Shaping a nanobody against NuoE

The starting design is a nanobody of 116 residues with no reliably predicted position on its target, the bacterial NADH-quinone oxidoreductase subunit NuoE. All structures and changes in binding described here are computed, not measured.

Target sequence: MAPVDHGHVIPLLQAIQTEYGYLPREVVVDVAARTAIPPSHLFGVATFYAQFHLEEHGRHSVRVCKGTACHVRGRQAIQEAINEELGIEPGETTEDRRFTLETVACLGTCFLAPVVMVDHDYYGTVNAGKVGDILSPYE

Starting nanobody: QLQLVESGGGLVQAGGSLRLSCTASGSVYRQGWFRQGPGKEREFVAYIDVGDGSTYYADSVKGRFTISRDNAKNTLYLQMNSLKSEDTAVYYCAASQGEDDAKLVWGKGTRVTVSS

Structure prediction before any mutation:
């Protein structure tokens, strides 16, 4: 069941995330104290809605589909190329906070496999040699 | 620049039908439909390979939705039958212009609301 207190808490969390790029635990606790909202309530809403990031998050999200069709069509090579290009593992953020590499089970786009998603951009039939070109426009 | 223009969205009662159209301004390799419901991420609905006519559907719409294409008009259709409240979303046409490394091009979307 979704939390019922959307009108006050969600804008507050959005403001924090706009300022910091994510929801730092220390900041959320401090805001809870300043607003007299229980910290458990803020964290409850933050963990319920997918828009909120409780861990450091880069300016751009990179996702690779892990679906069975993508695995057969060379997903592992694409994943390895992205790891090497960015210097991070899935779940991590680049040191300059440019990219966060995310783990996804299926994007529903197996007809385009292998699929790389950057923010809301879908790149289909990606080969490992072009990963750098795909990522370069995202400052 | 390839442009995709959707039409056909609207308000319909549960159990009803609606047909979406998407006209492309240039050649496309694959064309399909995605949708984004309230508070949800955009999800795949259906696609068609323009060359061989192969079609693919998300499990949630199989048997109820039919994707088709009029190649002479460069227009994609989505026939949606037996609509449910869960089908309420903004429906986006998407297309790729090449087989390899093709960034998807998106339309602006057409809103479908299914009332119970």
């Amino acid at each position: 069941m979704a939390p019922v207190d959307h009108g006050h808490v969600i804008p507050l969390l959005q403001a924090i995330q706009t300022e910091y790029g994510y929801l730092p635990r220390e900041v959320v606790v401090d805001v809870a104290a300043r607003t007299a909202i229980p910290p458990s309530h803020l964290f409850g809403v933050a963990t319920f809605y997918a828009q909120f990031h409780l861990e450091e998050h880069g300016r751009h999200s990179v996702r690779v589909c892990k679906g069975t069709a993508c695995h057969v069509r060379g997903r592992q090579a694409i994943q390895e190329a992205i790891n090497e290009e960015l210097g991070i593992e899935p779940g991590e953020t680049t040191e300059d906070r440019r990219f966060t590499l995310e783990t996804v089970a299926c994007l529903g786009t197996c007809f385009l496999a292998p699929v790389v998603m950057v923010d809301h951009d879908y790149y289909g039939t990606v080969n490992a040699g072009k990963v750098g070109d795909i990522l370069s426009p995202y400052e | 620049q390839l442009q995709l223009v959707e039409s056909g969205g609207g308000l319909v009662q549960a159990g009803g039908s609606l047909r979406l159209s998407c006209t492309a301004s240039g050649s496309v390799y694959r064309q399909g439909w995605f949708r984004q419901g309230p508070g949800k991420e955009r999800e795949f609905v259906a696609y068609i390979d323009v060359g061989d006519g192969s079609t693919y559907y998300a499990d949630s719409v199989k048997g109820r939705f039919t994707i088709s294409r009029d190649n002479a008009k460069n227009t994609l259709y989505l026939q949606m039958n037996s609509l449910k409240s869960e089908d309420t979303a903004v429906y986006y046409c998407a297309a790729s212009q090449g087989e390899d490394d093709a960034k998807l091009v998106w339309g602006k979307g057409t809103r479908v609301t299914v009332s119970s």

Residues are numbered sequentially along each chain, not by an antibody scheme. Every substitution is made in the nanobody, and each design is compared with its parent, the best design so far.

The first design combines D100E, K103E and L104F in the third binding loop, CDR3, where no contacts can be assigned. This variant is predicted to lose affinity and is set aside. It too lacks a dependable placement, so the structure offers no explanation.

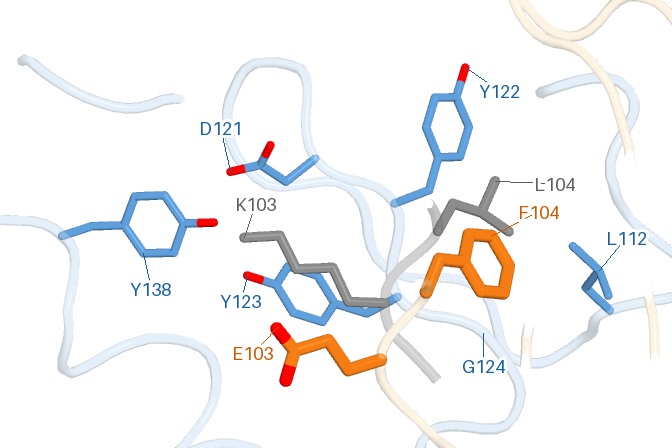
L104F and K103E near target Leu112, Asp121 and Tyr122, with old side chains gray, new ones orange and target residues blue. Only one of the repeated predictions is pictured each time, with dashes for its possible hydrogen bonds; the text counts only contacts that most of the models share.

K103D alone reverses the charge of Lys103, which has no established partner. The variant is classed as affinity-lowering in the prediction and is dropped. Its placement is uncertain, but the result suggests that an acid suits this position less well than lysine.

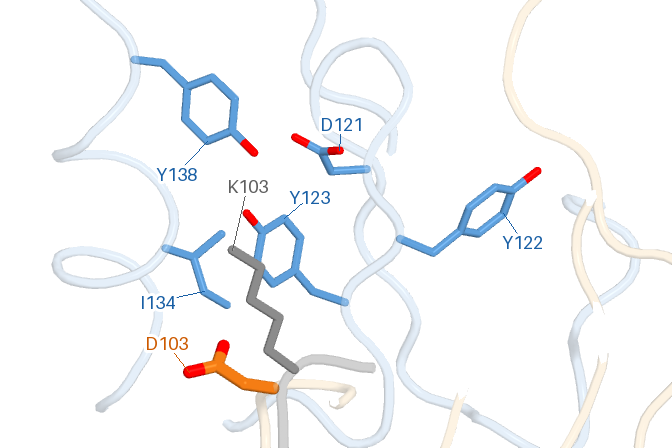
K103D near target Asp121, Tyr122 and Tyr123.

R30L, in CDR1, and K103Y replace two positive residues whose contacts are unknown. Following these substitutions, the nanobody is expected to bind more weakly, and the parent stays. No clear binding arrangement emerges to show which is responsible.

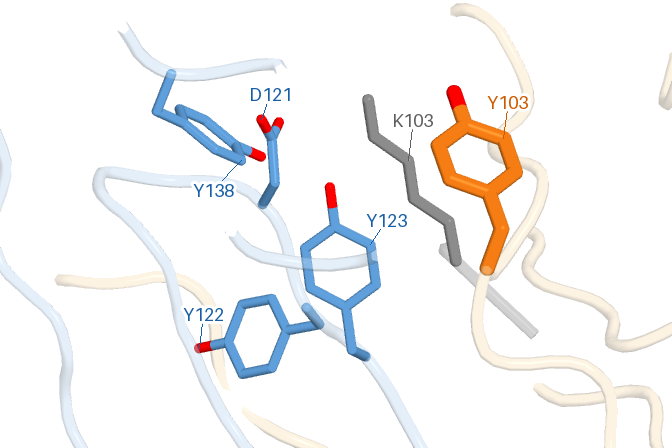
K103Y near target Asp121, Tyr123 and Tyr138.

L104Y exchanges Leu104, also without assigned contacts, for an aromatic residue with a hydroxyl group. The computed verdict on binding is steady, and the substitution is not kept. Tyrosine here is not enough to settle the nanobody on the target.

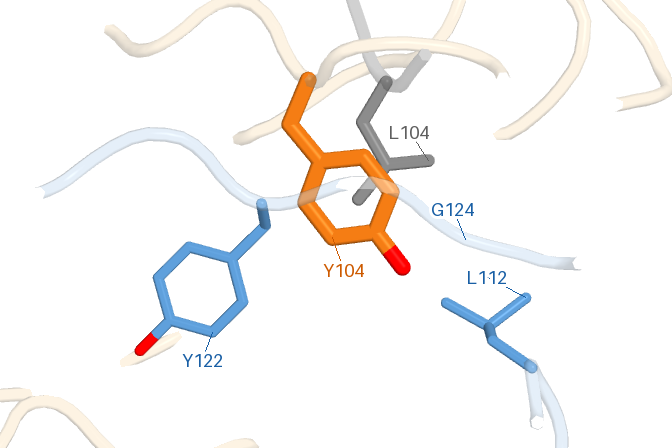
L104Y near target Leu112, Tyr122 and Gly124.

R30I, D101Q and K103V remove three charges, none with a known partner. Together they reduce predicted binding and are discarded. The complex remains too uncertain to say why.

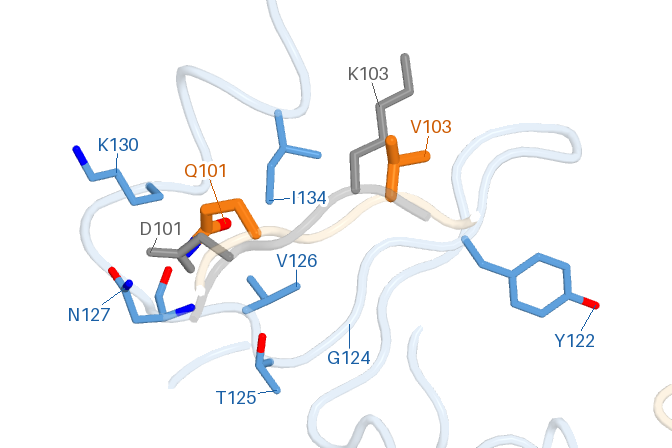
D101Q and K103V near target Gly124, Thr125 and Lys130.

The next design joins L104Y to Y47W, at the edge of CDR2, and S96W, in CDR3. None of the old residues has defined contacts. This variant is predicted to gain affinity and becomes the parent. The nanobody now has a credible placement: Trp47 lies against target Phe111 and Leu112, while Trp96 covers target Gly124 and Thr125 and hydrogen bonds to the glycine backbone. Tyr104 rests on target Leu112 and Tyr122, and its backbone hydrogen bonds to that of Tyr122. Broad rings plausibly suit both the hydrophobic loop and the strand surface left open by glycine. Since L104Y alone changes little, at least one tryptophan appears necessary for the gain.

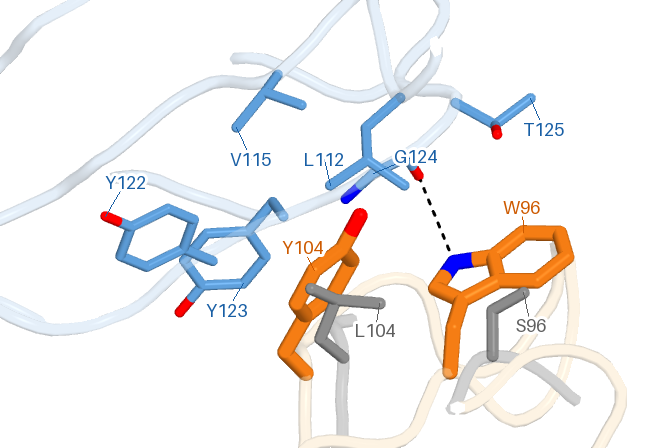
L104Y and S96W near target Leu112, Tyr122, Gly124 and Thr125.

W47Y, W96K and Y104L replace those same rings on the target's loop and strand. The variant is classed as strongly affinity-lowering in the prediction and is rejected. The defined placement disappears, which suggests that the rings as a group anchor this parent.

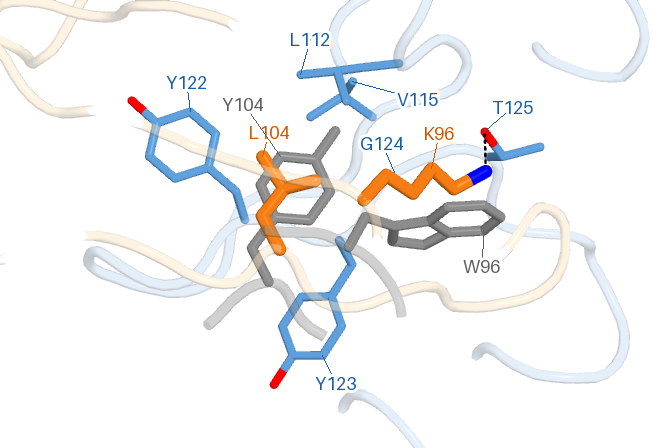
Y104L and W96K near target Leu112, Tyr122 and Gly124.

Q97R changes a CDR3 glutamine that has no lasting contact with the target. Following Q97R, the nanobody is expected to bind more strongly, and this design becomes the parent. Arg97 makes no lasting contact either, so the contacts do not explain the gain.

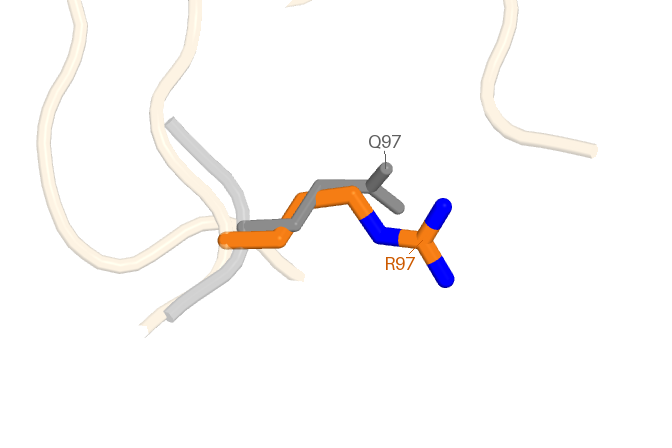
Q97R, with no target residue close enough to be drawn.

Y29E and R30Y alter CDR1, where Tyr29 has no steady partner and Arg30 only grazes target Thr125. The computed verdict is improved binding, and both are carried forward. Glu29 finds no partner, but Tyr30 settles against target Phe111 and Leu112. Elsewhere, Trp96 now reaches target Leu112, and Tyr104 touches and hydrogen bonds to target Thr109. Fuller coverage of the hydrophobic loop is a likely reason, although the two substitutions are not tested separately.

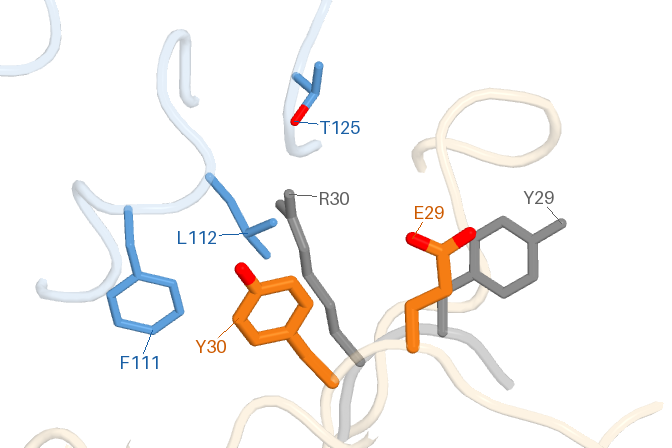
R30Y and Y29E near target Phe111, Leu112 and Thr125.

W47Y and Y104L replace the tryptophan on target Phe111 and Leu112 and the tyrosine spanning target Thr109, Leu112, Tyr122 and Tyr123. The pair greatly reduces predicted binding, and the parent stays. Tyr47 touches only Phe111. Leu104 keeps the backbone bond but loses Thr109 and Tyr123, and the nanobody's Glu99 leaves target Thr125. The thinner interface may account for the loss, as may a polar hydroxyl at position 47.

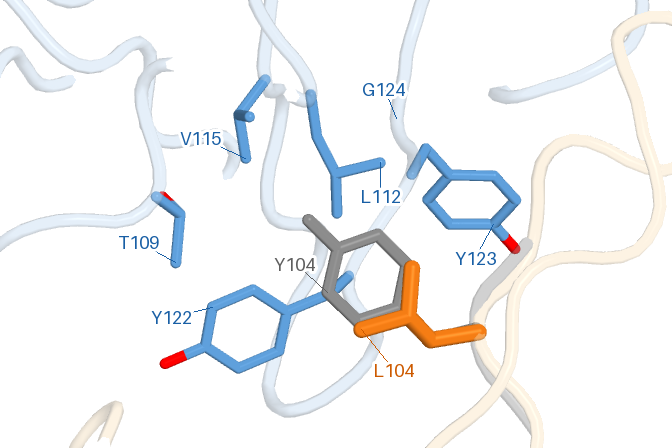
Y104L near target Thr109, Leu112, Tyr122 and Tyr123.

Y30R and W96S restore starting residues where Tyr30 meets target Phe111 and Leu112 and Trp96 meets target Leu112, Gly124 and Thr125. This variant is predicted to lose affinity and is dropped. Arg30 hydrogen bonds to Thr125, which Ser96 scarcely reaches. Trp47 loses target Phe111 and Tyr104 loses target Thr109. New contacts, from nanobody Phe44 to Leu112 and from Tyr104 to Gly124, apparently cannot make up for the missing aromatic packing.

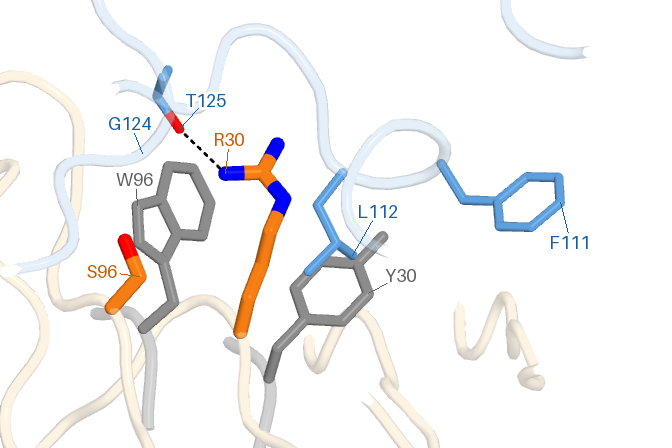
W96S and Y30R near target Phe111, Leu112, Gly124 and Thr125.

Y30L replaces the ring on target Phe111 and Leu112, while D100N neutralizes an aspartate that brushes target Lys130. The variant is classed as affinity-lowering in the prediction and is not kept. Leu30 touches the same residues as tyrosine, and Asn100 has no steady contact. Leucine may fit less closely, or a weak attraction to Lys130 may be lost.

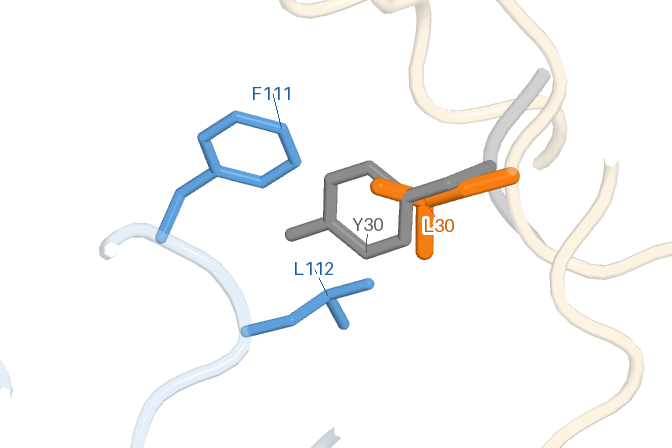
Y30L near target Phe111 and Leu112.

Y30R, W96K and Y104L together remove rings that cover the target loop at Thr109, Phe111 and Leu112 and the stretch from Tyr122 to Thr125. Following these substitutions, the nanobody is expected to bind about as strongly as before, and the parent is retained. Arg30 hydrogen bonds to the backbone of target Phe111, and Lys96 lies on target Gly124 and hydrogen bonds to Thr125. Leu104 keeps the backbone bond to target Tyr122, although Glu99 loses its contact. The new polar bonds may offset lost packing, perhaps helped by the remaining Trp47. These three rings are therefore not the only workable combination.

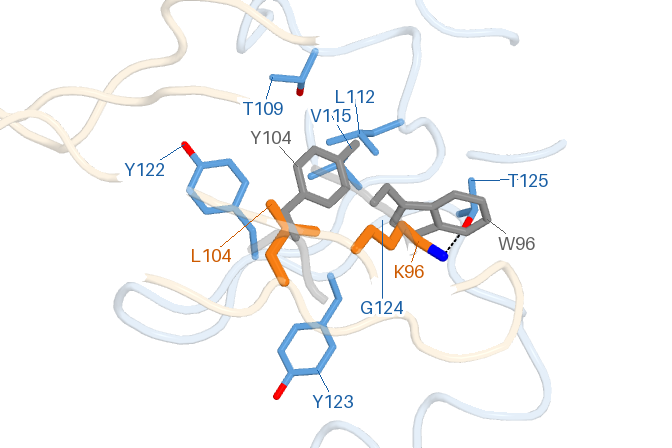
Y104L and W96K near target Thr109, Tyr122, Gly124 and Thr125.

Y30V and W47V put short, branched side chains in place of two rings on target Phe111 and Leu112. The computed verdict is much weaker binding, and the design is rejected. Val30 still touches both residues, whereas Val47 touches only Phe111. Two valines probably bury much less of this patch, even though most contacts persist.

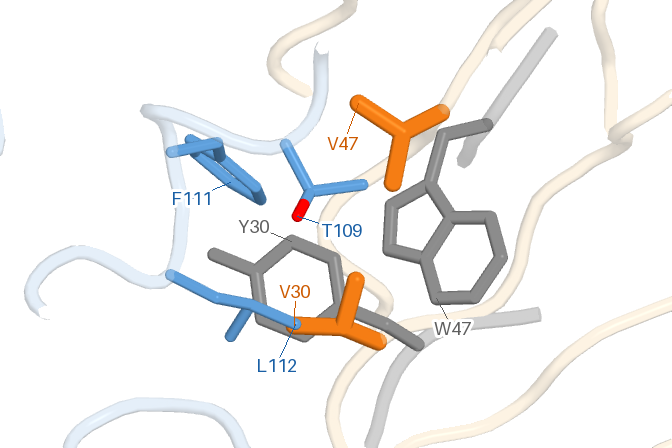
Y30V and W47V near target Thr109, Phe111 and Leu112.

Y30L, D100F and A102L change the tyrosine on the hydrophobic patch, the aspartate near target Lys130, and an alanine whose backbone pairs with target Gly124. The combination reduces predicted binding and is discarded. Leu102 keeps the backbone bond and adds contact with Lys130, but Leu30 only grazes target Leu112 and Phe100 finds no steady partner. Glu99 also loses its packing on target Thr125, as does Tyr104 on target Thr109. Added hydrophobic bulk in CDR3 seems not to repay these losses.

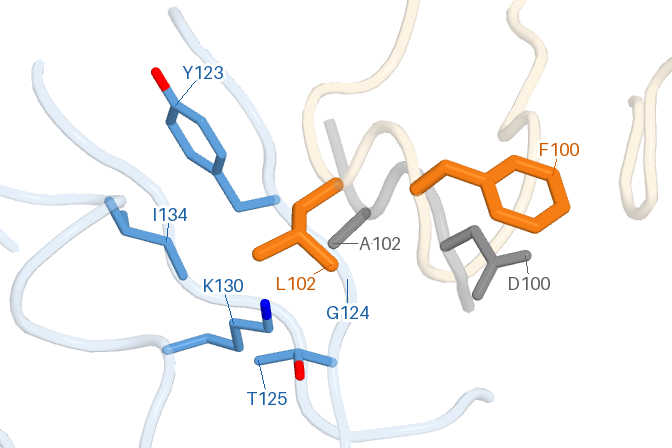
A102L and D100F near target Gly124, Thr125 and Lys130.

W47M and K103M replace the tryptophan on target Phe111 and Leu112 and a lysine that lies along target Tyr123 and forms a salt bridge with target Asp121. This variant is predicted to keep roughly the affinity of the parent, which stays in place. Met47 touches Phe111, and Met103 rests against Asp121 and Tyr123 without the salt bridge. Long, flexible methionines may preserve enough packing, or one substitution may offset the other.

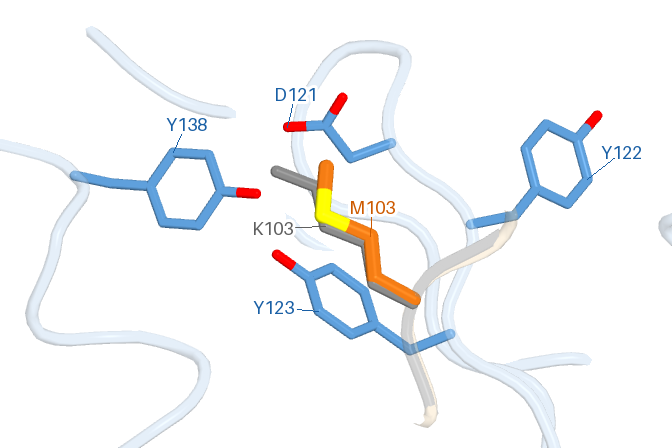
K103M near target Asp121, Tyr122 and Tyr123.

W47F alone puts a smaller ring where tryptophan meets target Phe111 and Leu112. The variant is classed as affinity-enhancing in the prediction and is kept. Phe47 touches only Phe111, so no added contact explains the gain. A compact, wholly nonpolar ring may simply fit better, and contact with Leu112 from this position appears dispensable.

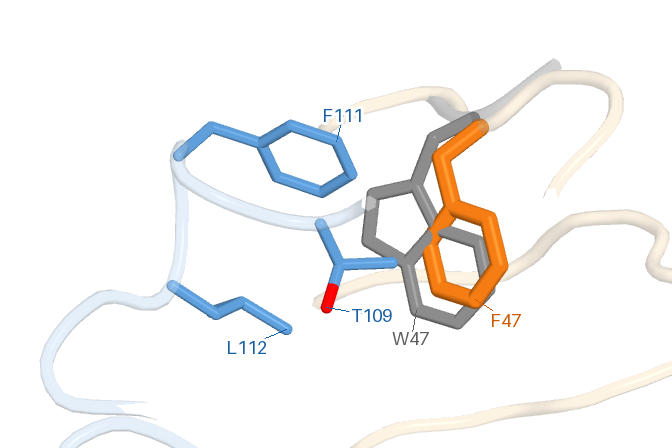
W47F near target Thr109, Phe111 and Leu112.

This last design is the best overall and carries Y29E, R30Y, Y47F, S96W, Q97R and L104Y. It is predicted to bind far better than the starting nanobody, with moderate confidence in the modelled interface.

Final nanobody: QLQLVESGGGLVQAGGSLRLSCTASGSVEYQGWFRQGPGKEREFVAFIDVGDGSTYYADSVKGRFTISRDNAKNTLYLQMNSLKSEDTAVYYCAAWRGEDDAKYVWGKGTRVTVSS

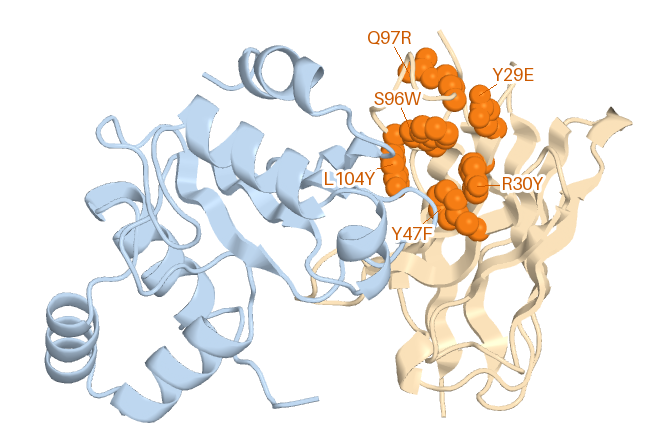
The whole final complex, with the target pale blue, the nanobody pale orange and side chains that differ from the start shown as orange spheres.

The predictions favor a binder that covers the target's Phe111 and Leu112 loop while pairing with the neighboring strand. On the loop, they favor tyrosine at nanobody position 30 and phenylalanine at 47, alongside the unchanged Phe44 and Tyr56. Tryptophan at 96 and tyrosine at 104 bridge loop and strand through packing and hydrogen bonds, and the backbones of residues 102 and 104 pair with target Gly124 and Tyr122. Nanobody Phe34 and Trp106 also rest on that tyrosine, while Lys103 and Glu41 form salt bridges with target Asp121 and Arg63, respectively. Arginine is favored at 97 despite having no steady contact.

The predictions disfavor an acid at 103, plausibly because it would face target Asp121. Designs with leucine, isoleucine or valine at 30 all fare worse, and every large loss includes a change to tyrosine or valine at 47, although none of these substitutions is tested alone. Arginine at 30, lysine at 96 and leucine at 104 are tolerated together in one design that keeps Trp47, but the best predicted binding comes with aromatic side chains at all four positions.